Target, the FMN-binding protein MioC from Pasteurellaceae: MKETIAVVSGSTLGSAEYVAEHLNDLLQQDFATTLIHGAHLDDIIEYKIWLIVTSTHGAGELPDNLKPLFKQIRQQNPNLTDLRFAVVCLGNSDYDTFCFAADTVQSVLTEKSAVEICPCLKIDTLTVEDNEQYAENWLPQFIQGLA

Starting nanobody, numbered sequentially along its chain: QVQLVESGGGLVQAGDSLRLSCAASGRTDSTRRIGWFRQALGKEREFVAVILRIGDIAYYTDSVKGRFTISRDNAKNTVYLQMNSLKPEDTAVYYCARLQKGYFRRYRGSEAYEYWGQGTQVTVSS

Predicted starting complex, target first:
Amino acid sequence: MKETIAVVSGSTLGSAEYVAEHLNDLLQQDFATTLIHGAHLDDIIEYKIWLIVTSTHGAGELPDNLKPLFKQIRQQNPNLTDLRFAVVCLGNSDYDTFCFAADTVQSVLTEKSAVEICPCLKIDTLTVEDNEQYAENWLPQFIQGLA
Amino acid sequence: QVQLVESGGGLVQAGDSLRLSCAASGRTDSTRRIGWFRQALGKEREFVAVILRIGDIAYYTDSVKGRFTISRDNAKNTVYLQMNSLKPEDTAVYYCARLQKGYFRRYRGSEAYEYWGQGTQVTVSS
Repeated sequence: MKETIAVVSGSTLGSAEYVAEHLNDLLQQDFATTLIHGAHLDDIIEYKIWLIVTSTHGAGELPDNLKPLFKQIRQQNPNLTDLRFAVVCLGNSDYDTFCFAADTVQSVLTEKSAVEICPCLKIDTLTVEDNEQYAENWLPQFIQGLA
Repeated sequence: QVQLVESGGGLVQAGDSLRLSCAASGRTDSTRRIGWFRQALGKEREFVAVILRIGDIAYYTDSVKGRFTISRDNAKNTVYLQMNSLKPEDTAVYYCARLQKGYFRRYRGSEAYEYWGQGTQVTVSS
């Protein structure tokens, strides 16, 4: 019954990738993890715990490297009843679409019966100086949600 | 290879406190994911507490919450179980072990643990 956390990044410019890498490095101290930059459903469907770290594209969309995953989930309609997930979203609060990517992830996954195990973290790049540390401070909530 | 050795058990009165130690040896940083289990006479080994490396986050079985505290001293490579307000039903052999990587969601089950110590007896008289 070994369980691996899939840490998935979605970014057009690498900022979410750095946060995902940082959280993956921390989690590896106690957990089995795999780090995936962008994803297709076949890459990730075997994992029952997803930590999704994504930026929001300018119009409130998912980054291009995560769009295939969520399009495939809608098209293939997999049963995600056993899936547990959490979301970290980076965005800029000057935009009306601040962290809309998180809303999309939450909507698509919960429509397929996946369970969000802790509150989504929204990182406002205007006010947060150290994105990695900010996400690190949230990480205990994610771990608690797995318990 | 990691070796875990428990100490600090003994005979005490109800209401007393004891501190158990789990000394780790072998590899450096051997106190990752150390848990405590106990086994009363005629019963199965049951989960008591576990401490993670990340943030020293700890989890407890319900019957000991508020009375027991698990902690880690990295300098001494030792994990402690501080047991306060002891009750006769806490009487058991206490074991420490390490939770296997990737088994966190099974942390209450003894099958998820390895490198079991030899145990230390705690007896609480009324």

All structures and binding effects described here were computed, and none was measured.

## Step 1: G102L

G102L, in the binder's CDR3, was predicted to be deleterious. The backbone of Gly102 had been hydrogen-bonded to the backbone of the target's Glu3. Leucine lost that bond and rested against the target's Ala32, while the binder's Phe104 and Arg105 picked up backbone hydrogen bonds to Glu3. Glycine lets two chains approach closely, so a side chain here may have disturbed the loop's fit. The substitution was dropped.

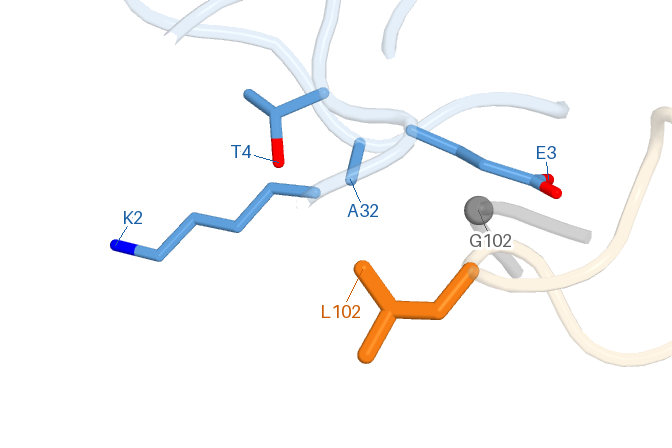
G102L with the target's Lys2, Glu3, Thr4 and Ala32, showing the old side chain in gray, the new one in orange and target residues in blue. In every panel, a dashed line is a polar contact in that particular model; some don't hold up in repeat predictions, and the text doesn't count them.

## Step 2: F104N

With F104N, also in CDR3, predicted binding was greatly reduced. Phe104 had sat among the target's Phe31, Ile143, Leu146 and Ala147, and with asparagine there the nanobody could not be placed reliably on the target. A small polar amide is a poor match for such greasy surroundings, which suggested that the ring was an anchor. Phe104 stayed.

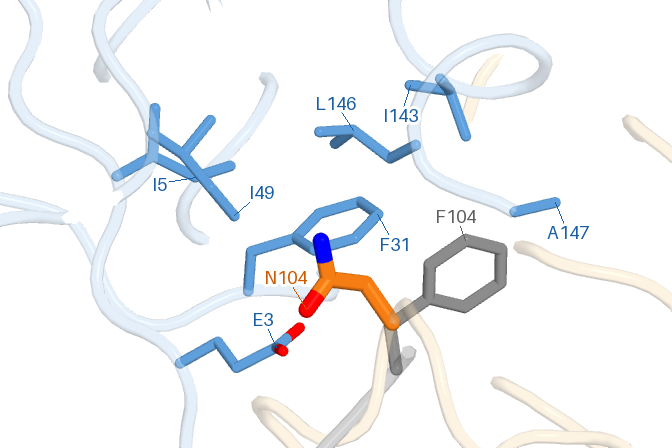
F104N with the target's Glu3, Ile5, Phe31, Ile49, Ile143, Leu146 and Ala147.

## Step 3: L52F and Y107Q

Pairing L52F in CDR2 with Y107Q in CDR3 was expected to hurt. Phenylalanine touched the target's Asp30 as leucine had, gaining no new partner. Tyr107 had lain against the target's Ala147, whereas glutamine made no lasting contact. Losing that aromatic cover was a plausible cost, though the two substitutions could not be judged separately. Neither was kept.

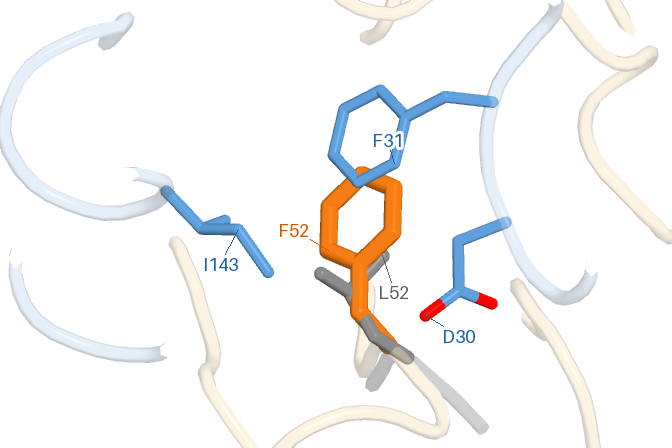
L52F with the target's Asp30, Phe31 and Ile143.

## Step 4: R53N and Y59K

Two CDR2 substitutions, R53N and Y59K, were together predicted to be damaging. Asn53 hydrogen-bonded to the target's Gln29, which arginine had simply leaned on, and preserved the backbone bond to Asp30. Lys59 still reached the target's Ala147. Elsewhere, the binder's Phe104 parted from Ile143 and its Tyr107 from Ala147. The new hydrogen bond may not have made up for the looser nonpolar contact, and the pair was set aside.

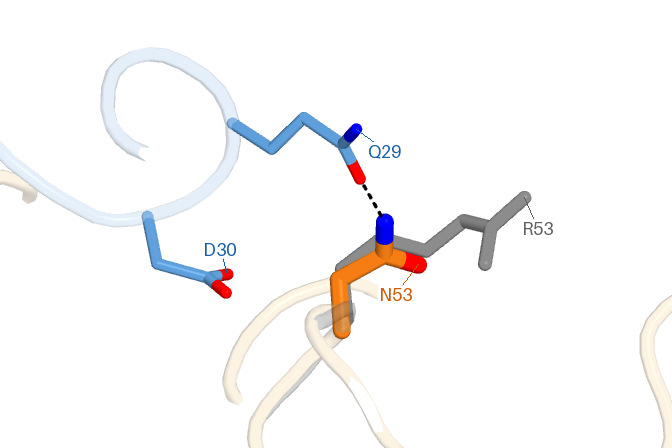
R53N with the target's Gln29 and Asp30.

## Step 5: G102R and R105Y

Predicted binding was sharply reduced by G102R and R105Y, both in CDR3. Arg102 gave up the backbone bond to the target's Glu3 and lay against its Lys2. Tyr105 still touched Glu3 and Leu146 but could not form the salt bridge that Arg105 had made with Glu3. The binder's Phe104 also lost the target's Ile143 and Ala147. Either substitution could have been responsible, and the starting nanobody remained the best design so far.

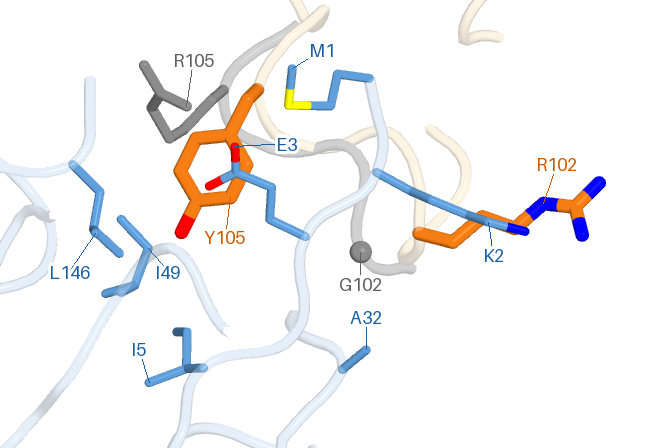
R105Y and G102R with the target's Met1, Lys2, Glu3, Ile5, Ala32, Ile49 and Leu146.

## Step 6: I54F

I54F, in CDR2, was predicted to be beneficial. Isoleucine had touched the target's Leu26, Leu27, Asp30, Phe31 and Ile143. Phenylalanine kept Leu26, Ile143 and the backbone bond to Asp30, and traded the other contacts for Glu136, Leu139 and Pro140. The larger ring probably did better at filling this mostly nonpolar space between target helices, enough to outweigh a lost salt bridge from the binder's Arg33 to Asp30. This became the best design so far.

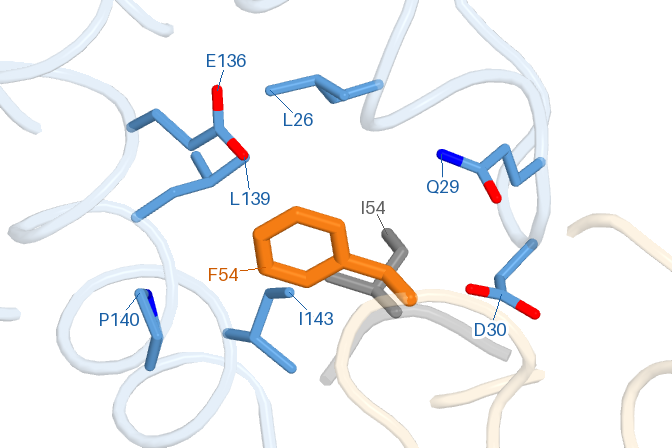
I54F with the target's Leu26, Gln29, Asp30, Glu136, Leu139, Pro140 and Ile143.

## Step 7: L52Y and Y59S

The CDR2 combination of L52Y and Y59S was expected to hurt badly. Tyr52 added the target's Phe31 to the existing contact with Asp30, but the short Ser59 only grazed Ala147, which tyrosine had covered. The binder's Phe54 lost Glu136 and its Phe104 lost Ile143, although its Arg32 and Arg33 gained polar contacts. Crowding at position 52, a gap at 59, or both might explain the result. The pair was discarded.

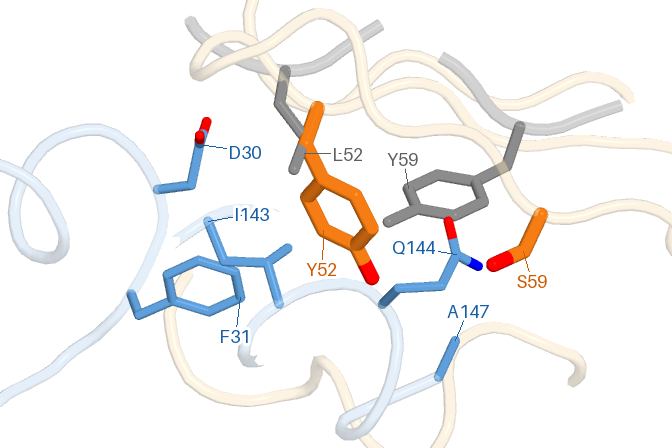
L52Y and Y59S with the target's Asp30, Phe31, Ile143, Gln144 and Ala147.

## Step 8: R105D

R105D, in CDR3, was predicted to be strongly deleterious. Arginine had formed a salt bridge with the target's Glu3 and stretched alongside Leu146 and the similarly charged Arg84. Aspartate lost the latter two contacts and put a negative charge beside Glu3. Turning attraction into repulsion, with a shorter side chain as well, was the likely cause, so Arg105 was retained.

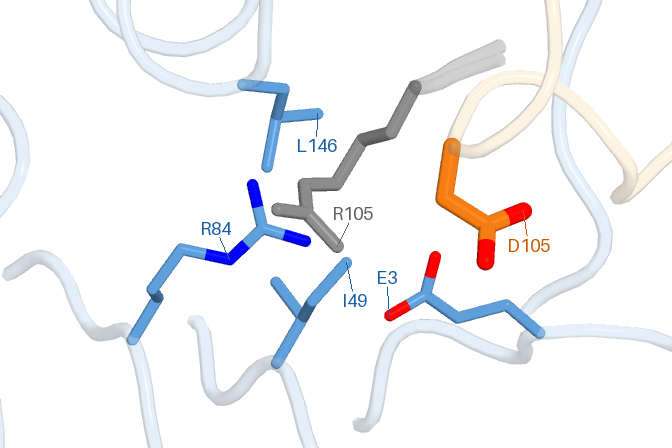
R105D with the target's Glu3, Ile49, Arg84 and Leu146.

## Step 9: R53K and G102R

Combining R53K in CDR2 with G102R in CDR3 left predicted binding much reduced. Lys53 reproduced arginine's contacts with the target's Gln29 and Asp30. Arg102 kept the backbone bond to Glu3 this time, but brought its positive charge close to the target's Lys2. As in step 5, the binder's Phe104 lost Ile143 and Ala147. That repetition cast suspicion on Arg102, though it was not tested alone. Neither substitution went forward.

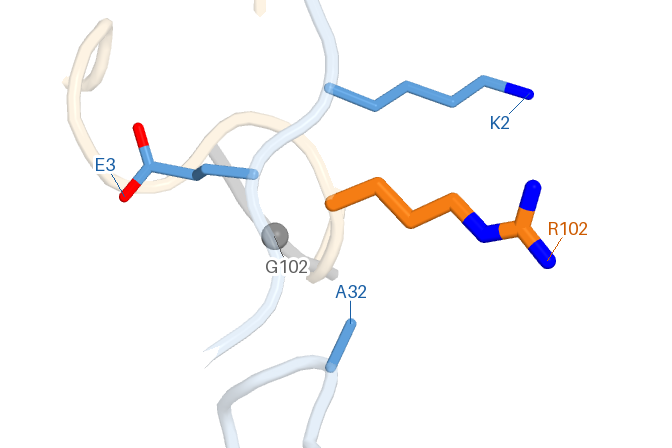
G102R with the target's Lys2, Glu3 and Ala32.

## Step 10: L52T

On its own, L52T in CDR2 was predicted to be highly damaging. Leu52 had rested against the target's Asp30, and the threonine variant gave no dependable binding arrangement. So modest a contact hardly explained so large an effect. Leucine's nonpolar bulk may also have supported the neighboring binder loops, and it was left in place.

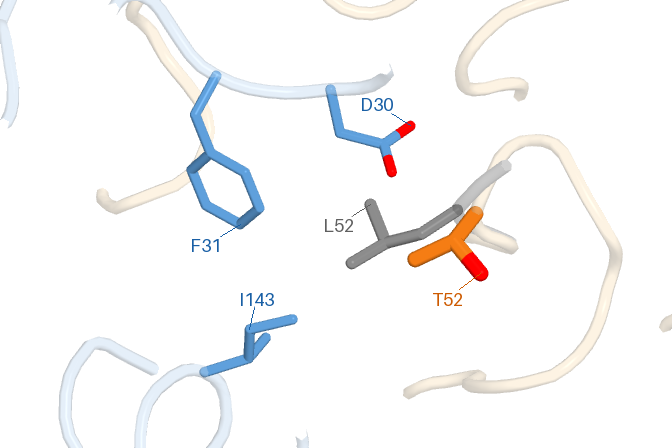
L52T, overlaid on the earlier design's pose, with the target's Asp30, Phe31 and Ile143.

## Step 11: K101Q and Y103F

Predicted binding was improved by K101Q and Y103F together, both in CDR3. Lys101 had hydrogen-bonded to the backbone of the target's Gln28 and touched Gln28, Asp30 and Phe31. Glutamine instead bonded to the backbone of Phe31 and lay against Phe31 and Ala32. Phe103 met the target's Met1 and Lys2 just as tyrosine had, and the binder's Arg32 gained a hydrogen bond to the backbone of Gln29.

An uncharged residue may have suited position 101 better, but the credit could not be divided. Both substitutions joined I54F in the best design so far.

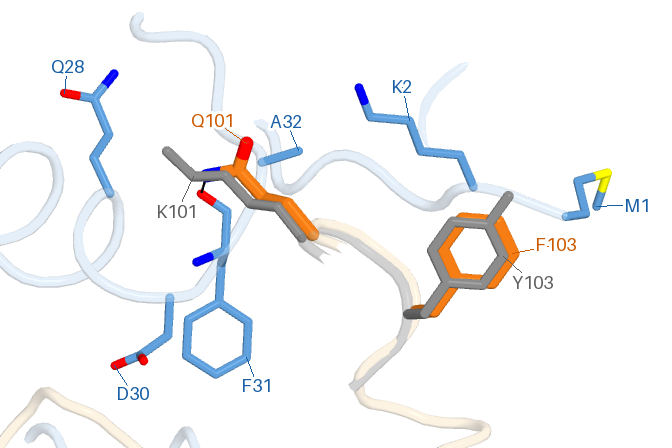
K101Q and Y103F with the target's Met1, Lys2, Gln28, Asp30, Phe31 and Ala32.

## Step 12: Q101L

Q101L, at the same CDR3 position, was predicted to be advantageous. Leucine stayed against the target's Phe31 and Ala32 but gave up glutamine's hydrogen bond. Both neighbors have nonpolar side chains, so covering them with hydrocarbon was probably worth more than a bond that competes with water. Leu101 was carried forward in the best design so far.

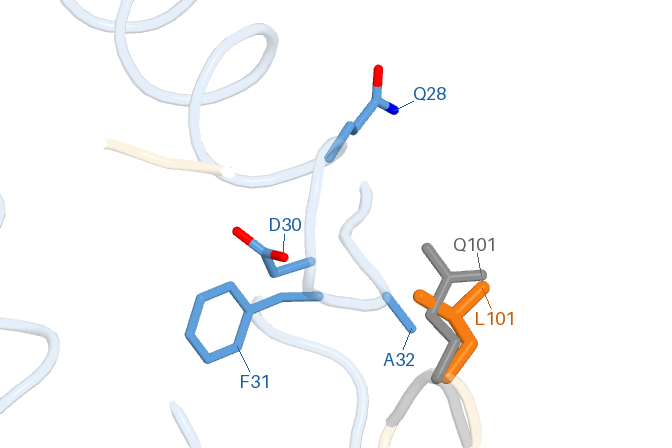
Q101L with the target's Gln28, Asp30, Phe31 and Ala32.

## Step 13: L52G

L52G, in CDR2, was expected to hurt severely. Leu52 by now touched the target's Phe31 as well as Asp30, and without its side chain no trustworthy complex emerged. Together with the threonine result, this suggested that the position needed enough nonpolar volume to hold the interface in shape. Leucine was kept.

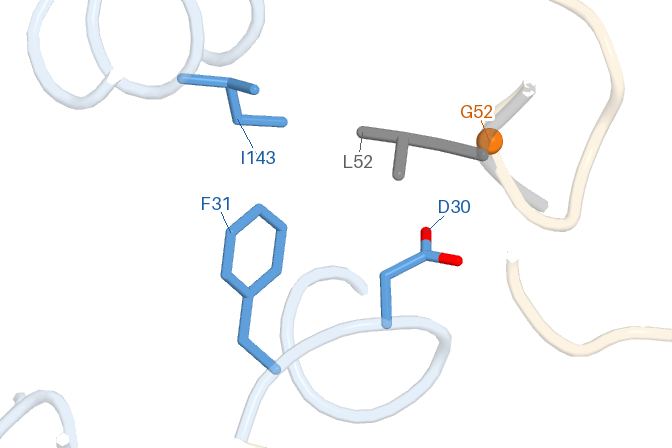
L52G, overlaid on the earlier design's pose, with the target's Asp30, Phe31 and Ile143.

## Step 14: F103W

F103W, in CDR3, was predicted to be neutral. Tryptophan lay against the target's Met1 and Lys2, as phenylalanine and tyrosine had before it. This spot at the start of the target chain seemed to accept different aromatic rings without rewarding extra size. The best design so far kept Phe103.

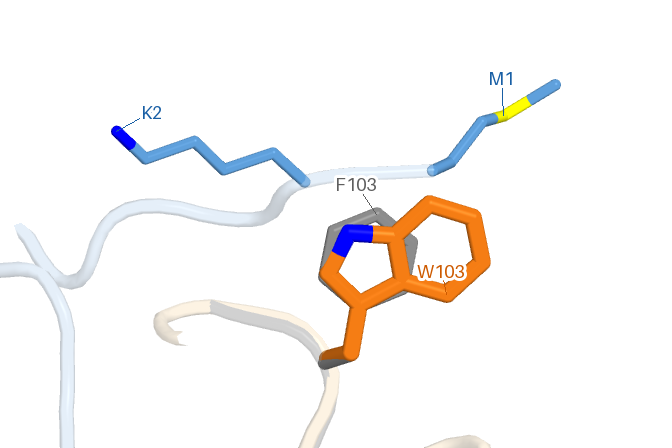
F103W with the target's Met1 and Lys2.

## Step 15: F104Y

With F104Y in CDR3, predicted binding was reduced. Tyrosine kept the contacts with the target's Phe31, Ile143, Leu146 and Ala147, and added a hydrogen bond to the backbone of Ile143. However, the binder's Leu52 lost Phe31 and its Tyr107 lost Ala147. Making room for the hydroxyl and stripping it of water may have cost more than the bond returned. The substitution was not adopted.

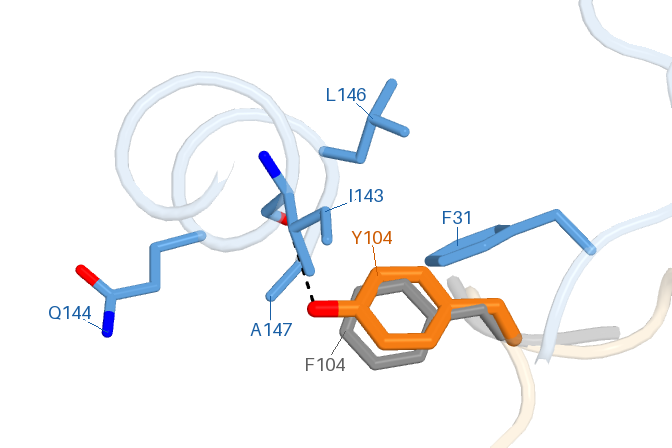
F104Y with the target's Phe31, Ile143, Gln144, Leu146 and Ala147.

## Step 16: F104I

F104I, in CDR3, was predicted to be very deleterious. Isoleucine reached only the target's Phe31, leaving Ile143, Leu146 and Ala147, and the binder's Arg105 lost Leu146 too. Being hydrophobic was apparently not enough. The asparagine, tyrosine and isoleucine results all fitted a site that preferred a broad ring with no polar group, and Phe104 remained.

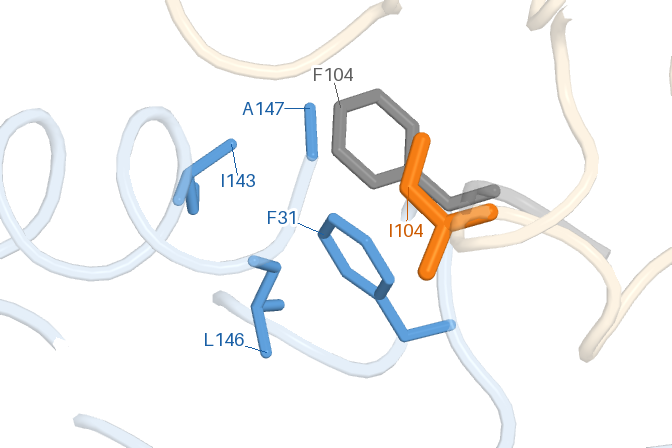
F104I with the target's Phe31, Ile143, Leu146 and Ala147.

## The resulting design

The best design overall came from step 12 and differed from the start by I54F, K101L and Y103F. Its predicted binding was greatly improved, and its interface was modelled with confidence.

Its sequence: QVQLVESGGGLVQAGDSLRLSCAASGRTDSTRRIGWFRQALGKEREFVAVILRFGDIAYYTDSVKGRFTISRDNAKNTVYLQMNSLKPEDTAVYYCARLQLGFFRRYRGSEAYEYWGQGTQVTVSS

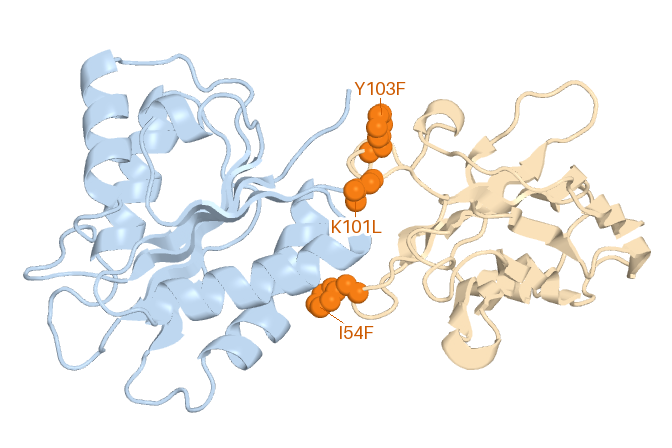
The whole final complex, with the target in pale blue, the binder in pale orange and the side chains that differ from the start as orange spheres.

## What MioC wants from a binder

The predictions favored well-fitted nonpolar side chains at the core of the interface. On the binder, these were Phe104 against the target's Phe31, Ile143, Leu146 and Ala147; Phe54 among Leu26, Leu139, Pro140 and Ile143; Leu101 over Phe31 and Ala32; and Leu52 beside Asp30 and Phe31. Position 103 accepted more than one aromatic ring. The binder's Tyr59 and Tyr107 covered the target's Ala147, though each was changed only as part of a pair.

The favored polar contacts centered on the target's Glu3, with a backbone hydrogen bond from the binder's Gly102 and a salt bridge from its Arg105. Around the target's Gln29 and Asp30, the binder's Arg32 and Arg33 and the backbones of residues 53 and 54 supplied further hydrogen bonds.

The predictions argued against shrinking binder position 52, putting a bulky side chain at 102, placing a negative charge at 105, or making 104 smaller or more polar. They also favored snug nonpolar contact over a hydrogen bond at both 101 and 104.